# Substitutions in a minibinder against a DUF5069 protein

The target is a DUF5069 domain-containing protein, or possibly one domain of it.

Target sequence: MIPFDSATTESSVFGPPDEGPNSKHIMSSINAPDLNTGFPRSPRETIGGYVVAARTLDKCRAEIAGTAGEYHYDCPLDQMFLEFVGISSSDFKEFVATGADDEAVAKWLSENGKQHSKEEIVLWNNDLRYKRISEMPTNLQVFLEDYIAEFIPKDKVVYHWFDVYDYEEGRL

Starting binder, a 73-residue minibinder: MDERYAEEYETLLRLIEETDDADEAFELFLYLFSHPKRFGVTRKQLSKIAKKLYEKFPKSNNPNLEPVWFFQR

A model of the two together, with the target as the first chain:
């Protein structure tokens, strides 16, 4: 038998390998949050001027590092951001796996994403960060009625969609 | 605590795990997800089940399941 052993995990990708955390993880280090014990950044926080982007980046880093816990990279909110910038979730993850910091990600988005005017970005941001629960699709409003009652303390006033994230994660 | 609901909960979990039909799995999960007080499930337990389902099945195109999809963390 020809020993193509575990070294052949070079399954053709010698860029940032997604192998275990040993020397490779340490040397190419991705500064990933541990989402088993912590939270990703608020969907209100920006990278490259885009809301959601900081949260998506944290979850992407955590998925690569194996510390995503119950968080899911490429959830519908992440997809709203990725679709707006015109970048696939796999391409974003591939770039993040190089160990890029936040500034490098912001630059990469501006160079490789859809070219939006400042006005377009501001309007997209406001459509999300100021989206009132009453402006969401009816089926989501009905769901949120029960969800908030169950999972958010009764003494909290929840007006915006993103308030749900920030209350659950202790920022509000 | 209610033993009647405990048996129903275990039945739902088994059915969710056993089915190979994505729409069926997510509809069963939506029922569970919509009744957390009845079954005494925590947000964390629901999140773990949801993550397994999304790893196992592609996103459903059934519009009745949008709420489950949109509240992925």
């Amino acid at each position: 038998m020809i020993p193509f052993d575990s070294a052949t995990t070079e399954s053709s990708v010698f860029g940032p390998p997604d192998e275990g955390p040993n020397s490779k993880h340490i040397m190419s280090s991705i500064n990933a949050p541990d989402l088993n014990t912590g939270f990703p950044r608020s969907p209100r926080e920006t990278i490259g001027g885009y809301v959601v982007a900081a949260r998506t980046l944290d979850k992407c880093r955590a998925e690569i590092a194996g510390t995503a816990g119950e968080y899911h990279y490429d959830c519908p909110l992440d997809q709203m951001f990725l679709e707006f910038v015109g970048i696939s979730s796999s391409d974003f993850k591939e770039f993040v796996a190089t160990g890029a910091d936040d500034e490098a990600v912001a630059k990469w988005l501006s160079e490789n994403g859809k070219q939006h005017s400042k006005e377009e970005i501001v309007l997209w941001n406001n459509d999300l960060r100021y989206k009132r629960i009453s402006e969401m699709p009816t089926n989501l409003q009905v769901f949120l009625e029960d969800y908030i009652a169950e999972f958010i303390p009764k003494d909290k006033v929840v007006y915006h969609w993103f308030d749900v994230y920030d209350y659950e994660e202790g920022r509000l | 605590m209610d033993e009647r609901y405990a048996e129903e909960y275990e039945t739902l979990l088994r059915l969710i795990e056993e089915t190979d039909d994505a729409d069926e799995a997510f509809e069963l999960f939506l029922y569970l997800f919509s009744h957390p007080k009845r079954f005494g499930v925590t947000r964390k337990q629901l999140s773990k089940i949801a993550k397994k389902l999304y790893e196992k099945f592609p996103k459903s195109n059934n519009p009745n399941l949008e709420p489950v999809w949109f509240f992925q963390r």

The site combines a loop around target E70 and H72 with helical surfaces bearing hydrophobic residues, such as L140 and F143, and charged ones, such as R55 and E168. All structures and all effects on binding are computed, not measured. Substitutions are always in the binder, and the starting design is the first lead.

## 1. F33D and K51G

Problem: Would F33D with K51G change predicted binding?

Solution: Yes, it weakens, and no reliable pose emerges. In the current lead, F33 on helix 2 rests against target F143 and Y147, while K51 on helix 3 lies against target E70 and hydrogen-bonds to the Y71 backbone. Aspartate probably suits aromatic neighbours poorly, and glycine has no side chain, so either could be responsible.

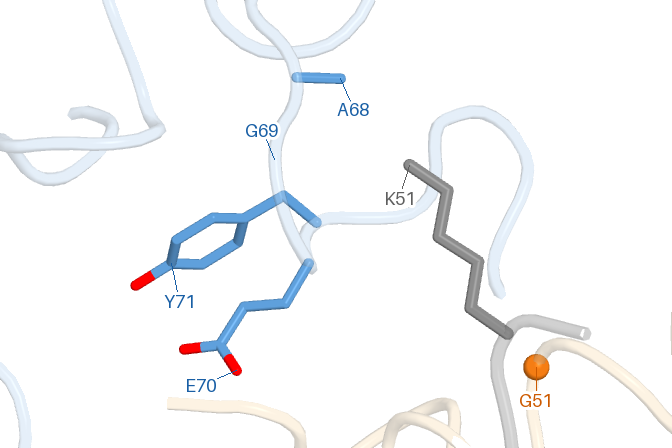
K51G laid onto the earlier pose near target E70 and Y71, with the old side chain gray, the new orange and the target blue. Each close-up shows one of several predicted models, with close polar atoms joined by dashes; the text goes by what most predictions agree on, which may be fewer bonds.

## 2. K37M, R43Y and K59M

Problem: Do K37M, R43Y and K59M improve predicted affinity?

Solution: No, it is poorer, and the pose is uncertain. K37 on helix 2 contacted target E150. R43 on helix 3 formed a salt bridge with target E168, hydrogen-bonded to Y147 and leaned on F151. The binder's loop residue K59 had no lasting contact. Removing positive charge beside glutamates plausibly hurts.

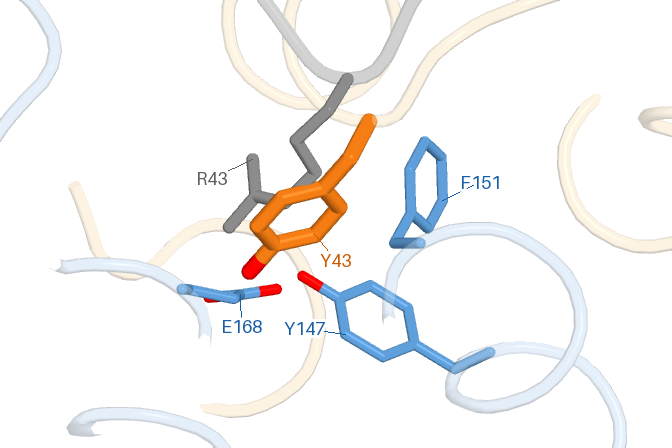
R43Y laid onto the earlier pose near target Y147, F151 and E168.

## 3. P36A, L46F and F71M

Problem: Should P36A, L46F and F71M be avoided?

Solution: Not necessarily; together they are predicted to be neutral. On helix 4, M71 reaches target L144 and Y147 as well as F143, which F71 contacted. However, A36 on helix 2 only grazes target E150, where proline sat closely, and R43 loses target Y147 as the pose shifts. Position 46 on helix 3 brushes target F151 either way. Gains and losses may cancel, and the current lead stays.

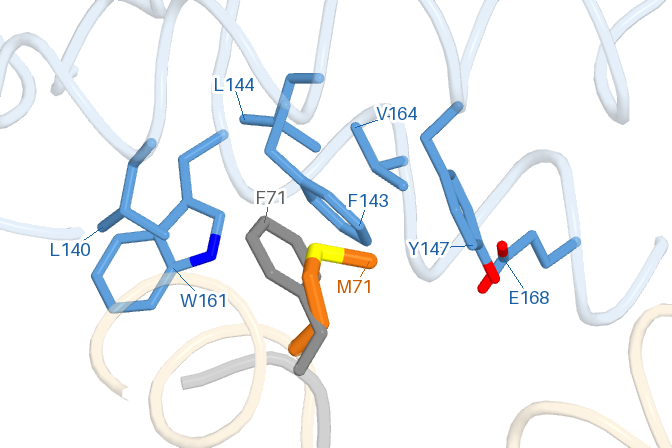
F71M near target F143, L144 and Y147.

## 4. E66K and F71Y

Problem: Imagine the current lead with E66K and F71Y. How would its predicted affinity compare?

Solution: It is lower, with no dependable pose. E66 on helix 4 only skimmed target N139 and L140, while F71 lay against target F143. A hydroxyl may be unwelcome in these hydrophobic surroundings, but the charge reversal could also contribute.

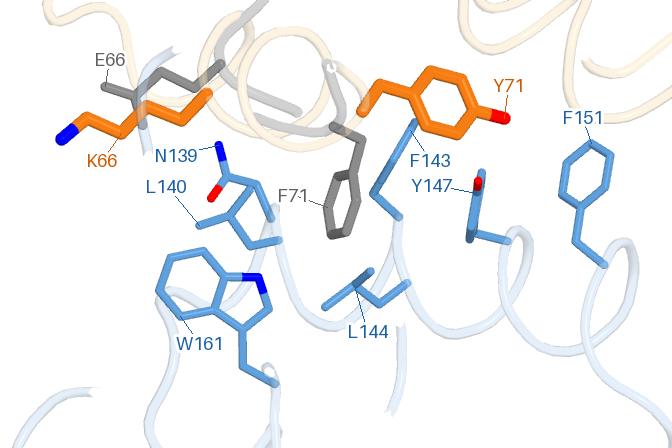
F71Y and E66K near target N139, L140 and F143.

## 5. R73K

Problem: Is R73K predicted to strengthen or weaken binding?

Solution: It is predicted to weaken it, leaving the pose unresolved. R73, the binder's last residue, formed salt bridges with target E70 and E169, packed and hydrogen-bonded with Y71, and bonded through its backbone to target K59. Lysine keeps the charge, so arginine's broad, flat guanidinium group probably matters for engaging several partners at once.

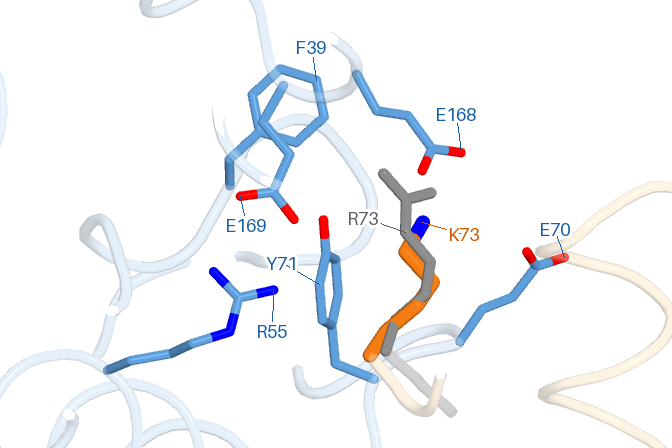
R73K near target E70, Y71 and E169.

## 6. Y54F, E66D and F71N

Problem: Would Y54F, E66D and F71N alter predicted binding?

Solution: Yes, it is weaker, and the binder cannot be placed reliably. Y54 on helix 3 only grazed target H72, and E66 was similarly peripheral. Putting a small polar asparagine where F71 met target F143 is a likely cause, though it is not isolated.

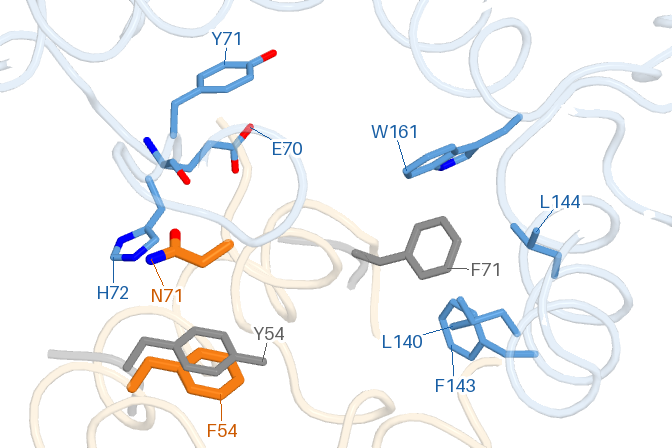
F71N and Y54F laid onto the earlier pose near target H72 and F143.

## 7. M1P, K48N and Q72M

Problem: Do M1P, K48N and Q72M give better predicted affinity?

Solution: Yes, and this variant becomes the current lead. In the terminal loop, M72 keeps glutamine's packing against target H72, C75 and P76 and adds a backbone-to-backbone hydrogen bond with H72. Methionine may suit that largely nonpolar patch better. On helix 3, N48 brushes target H72 where lysine had no stable contact, and S47 gains hydrogen bonds to the same target loop. Position 1 stays out of contact. The credit belongs to the set.

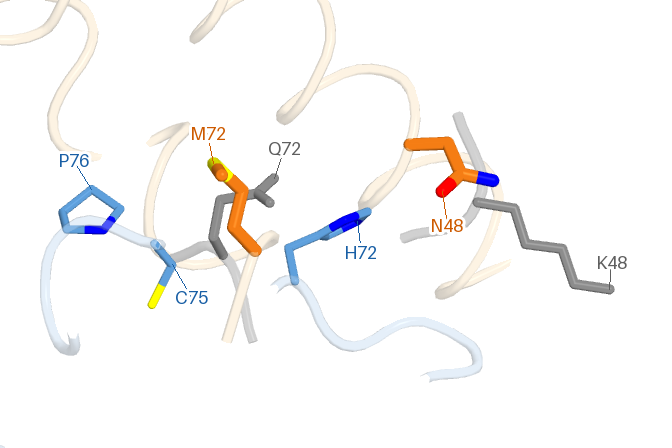
Q72M and K48N near target H72, C75 and P76.

## 8. R43E and Y54Q

Problem: Should R43E with Y54Q be avoided?

Solution: Yes, predicted binding drops sharply, with no trustworthy pose. Glutamate replaces R43's salt bridge partner for target E168 with a like charge, which probably repels. Y54, which in the current lead rests on target P76 and hydrogen-bonds to Q79, also loses its ring.

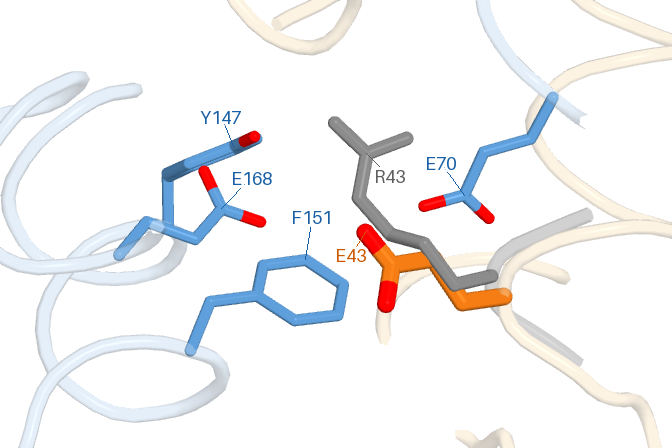
R43E laid onto the earlier pose near target Y147, F151 and E168.

## 9. Y54P

Problem: Imagine the current lead with only Y54P. How would its predicted affinity compare?

Solution: It is much lower, and the pose is in doubt. Proline can reproduce neither tyrosine's ring packing against target P76 nor its hydrogen bond to Q79. It may also distort helix 3, so the lost contacts need not explain everything.

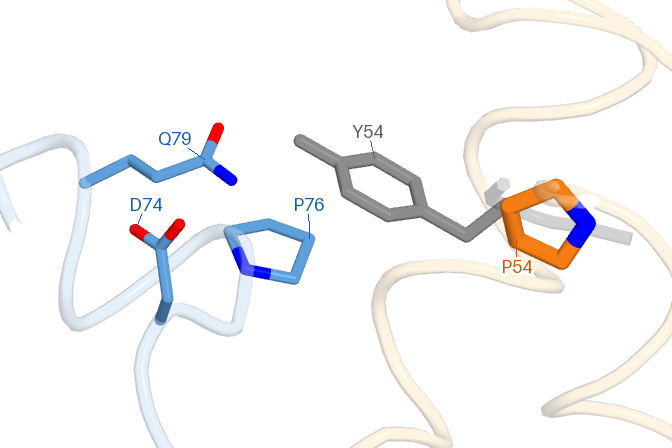
Y54P near target P76 and Q79.

## 10. N48S, M72Y and R73L

Problem: Are N48S, M72Y and R73L predicted to strengthen or weaken binding?

Solution: They are predicted to weaken it greatly, and the pose moves. L73 retains only the backbone bond to target K59, losing arginine's salt bridges to E70, E168 and E169 and its hold on Y71. Y72 keeps methionine's packing but not its backbone bond to target H72, and S48 loses its light touch there. Given trial 5, the missing arginine is the main suspect.

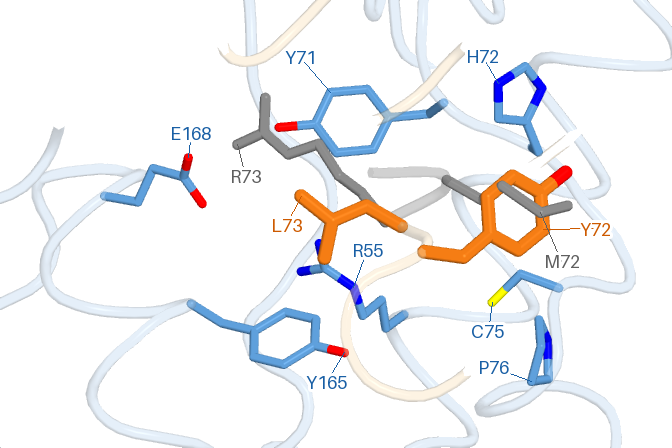
R73L and M72Y near target Y71, H72, P76 and E168.

## 11. F33H

Problem: Would F33H make any difference to predicted binding?

Solution: Yes, it weakens. F33 lay across target F143, D146, E150 and F151, whereas histidine meets only F143 and Y147. The smaller, more polar ring seems to cover this partly aromatic surface less well, consistent with trial 1.

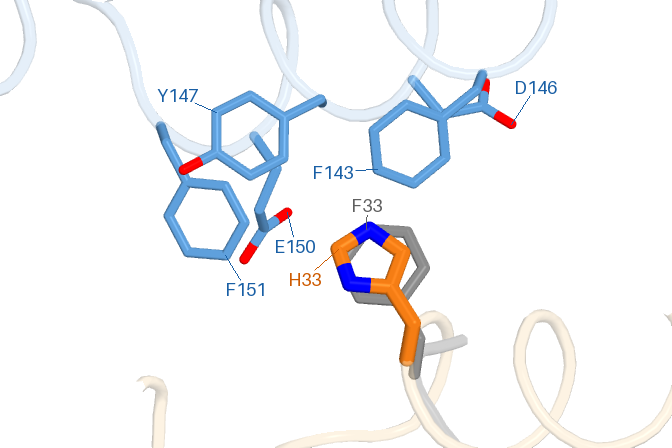
F33H near target F143, Y147 and F151.

## 12. W69K

Problem: Does W69K improve predicted affinity?

Solution: Yes, and it joins the current lead. Tryptophan and lysine on helix 4 both contact target P76, so the local contact does not explain the gain. Nearby, P63 now packs against target N139 and N64 hydrogen-bonds to it, while P67 loses target L140. Shedding the bulky ring may let the helix settle differently.

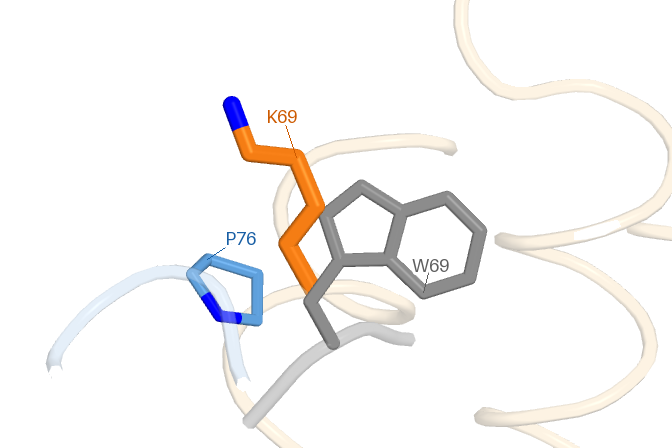
W69K beside target P76.

## 13. F70M

Problem: Should F70M be avoided?

Solution: Yes, predicted binding falls steeply. F70 on helix 4 sat among target L140, F143, L144, Y147, V164 and Y165. Methionine keeps only L140 of these, meeting M136 and W161 instead as the pose shifts. Hydrophobicity alone appears insufficient, and this pocket probably needs the ring's shape.

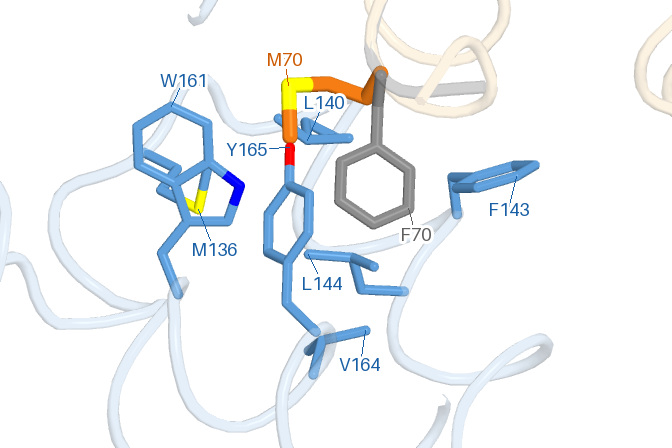
F70M near target M136, L140, F143 and W161.

## 14. P36H and P67V

Problem: Imagine the current lead with P36H and P67V. How would its predicted affinity compare?

Solution: It is higher, and both are carried forward. H36 packs and hydrogen-bonds with target E150, which proline scarcely reached, and neighbouring K37 gains a salt bridge to it. On helix 4, V67 keeps proline's contact with target F143 and adds L140. Each side chain seems to match its surroundings, but their contributions are not separated.

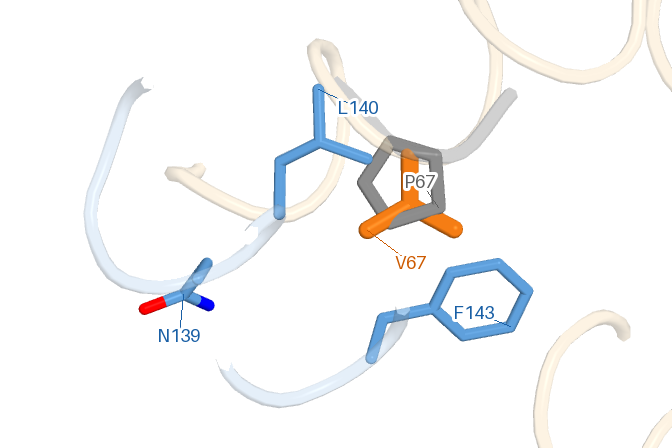
P67V near target L140 and F143.

## 15. A6R

Problem: Is A6R predicted to strengthen or weaken binding?

Solution: Neither; predicted binding stays about the same, and the current lead is kept. On helix 1, neither alanine nor arginine makes lasting contact with the target, so the added charge apparently has no partner.

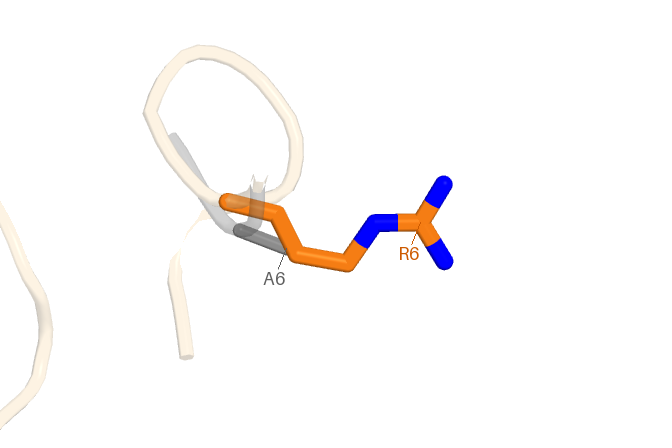
A6R, with no target residue close enough to draw.

## 16. F70Y and F71Y

Problem: Would F70Y with F71Y change predicted binding?

Solution: Yes, it weakens. Y70 keeps target L140, F143 and L144 but trades Y147 and V164 for Y165. Y71 contacts target F143 and Y147 just as phenylalanine did. Burying hydroxyls in this hydrophobic patch may be costly, though neither substitution is isolated.

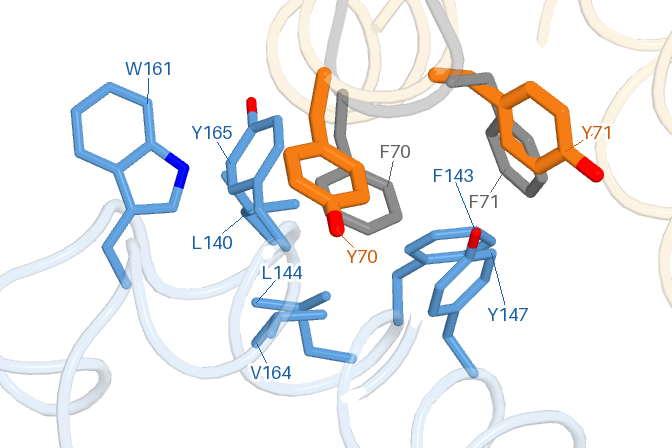
F70Y and F71Y near target F143, L144, Y147 and Y165.

## What the target wants from a binder

The best design comes from trial 14 and carries M1P, P36H, K48N, P67V, W69K and Q72M. It is predicted to bind far better than the start, with a confidently modelled interface.

Final sequence: PDERYAEEYETLLRLIEETDDADEAFELFLYLFSHHKRFGVTRKQLSNIAKKLYEKFPKSNNPNLEVVKFFMR

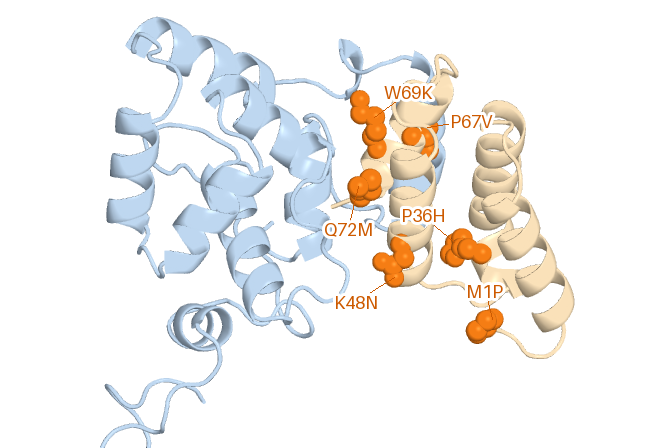
The final complex, with the target pale blue, the binder pale orange and the changed side chains as orange spheres.

The predictions favor a hydrophobic centre against target L140, F143, L144 and Y147: phenylalanine at binder positions 33 and 70, supported by V67 and a nonpolar residue at 71. Around it, they favor arginine at 73 and probably 43 beside the target's acidic residues, with H36 and K37 facing target E150. Near target P76, they favor Y54, M72 and lysine over tryptophan at 69.

They argue against shrinking F70 or making F33 more polar, replacing R73 even with lysine, and putting proline at 54. Polar groups at 70 and 71 and an acid at 43 also look unfavorable, although those appear only in combination with other substitutions.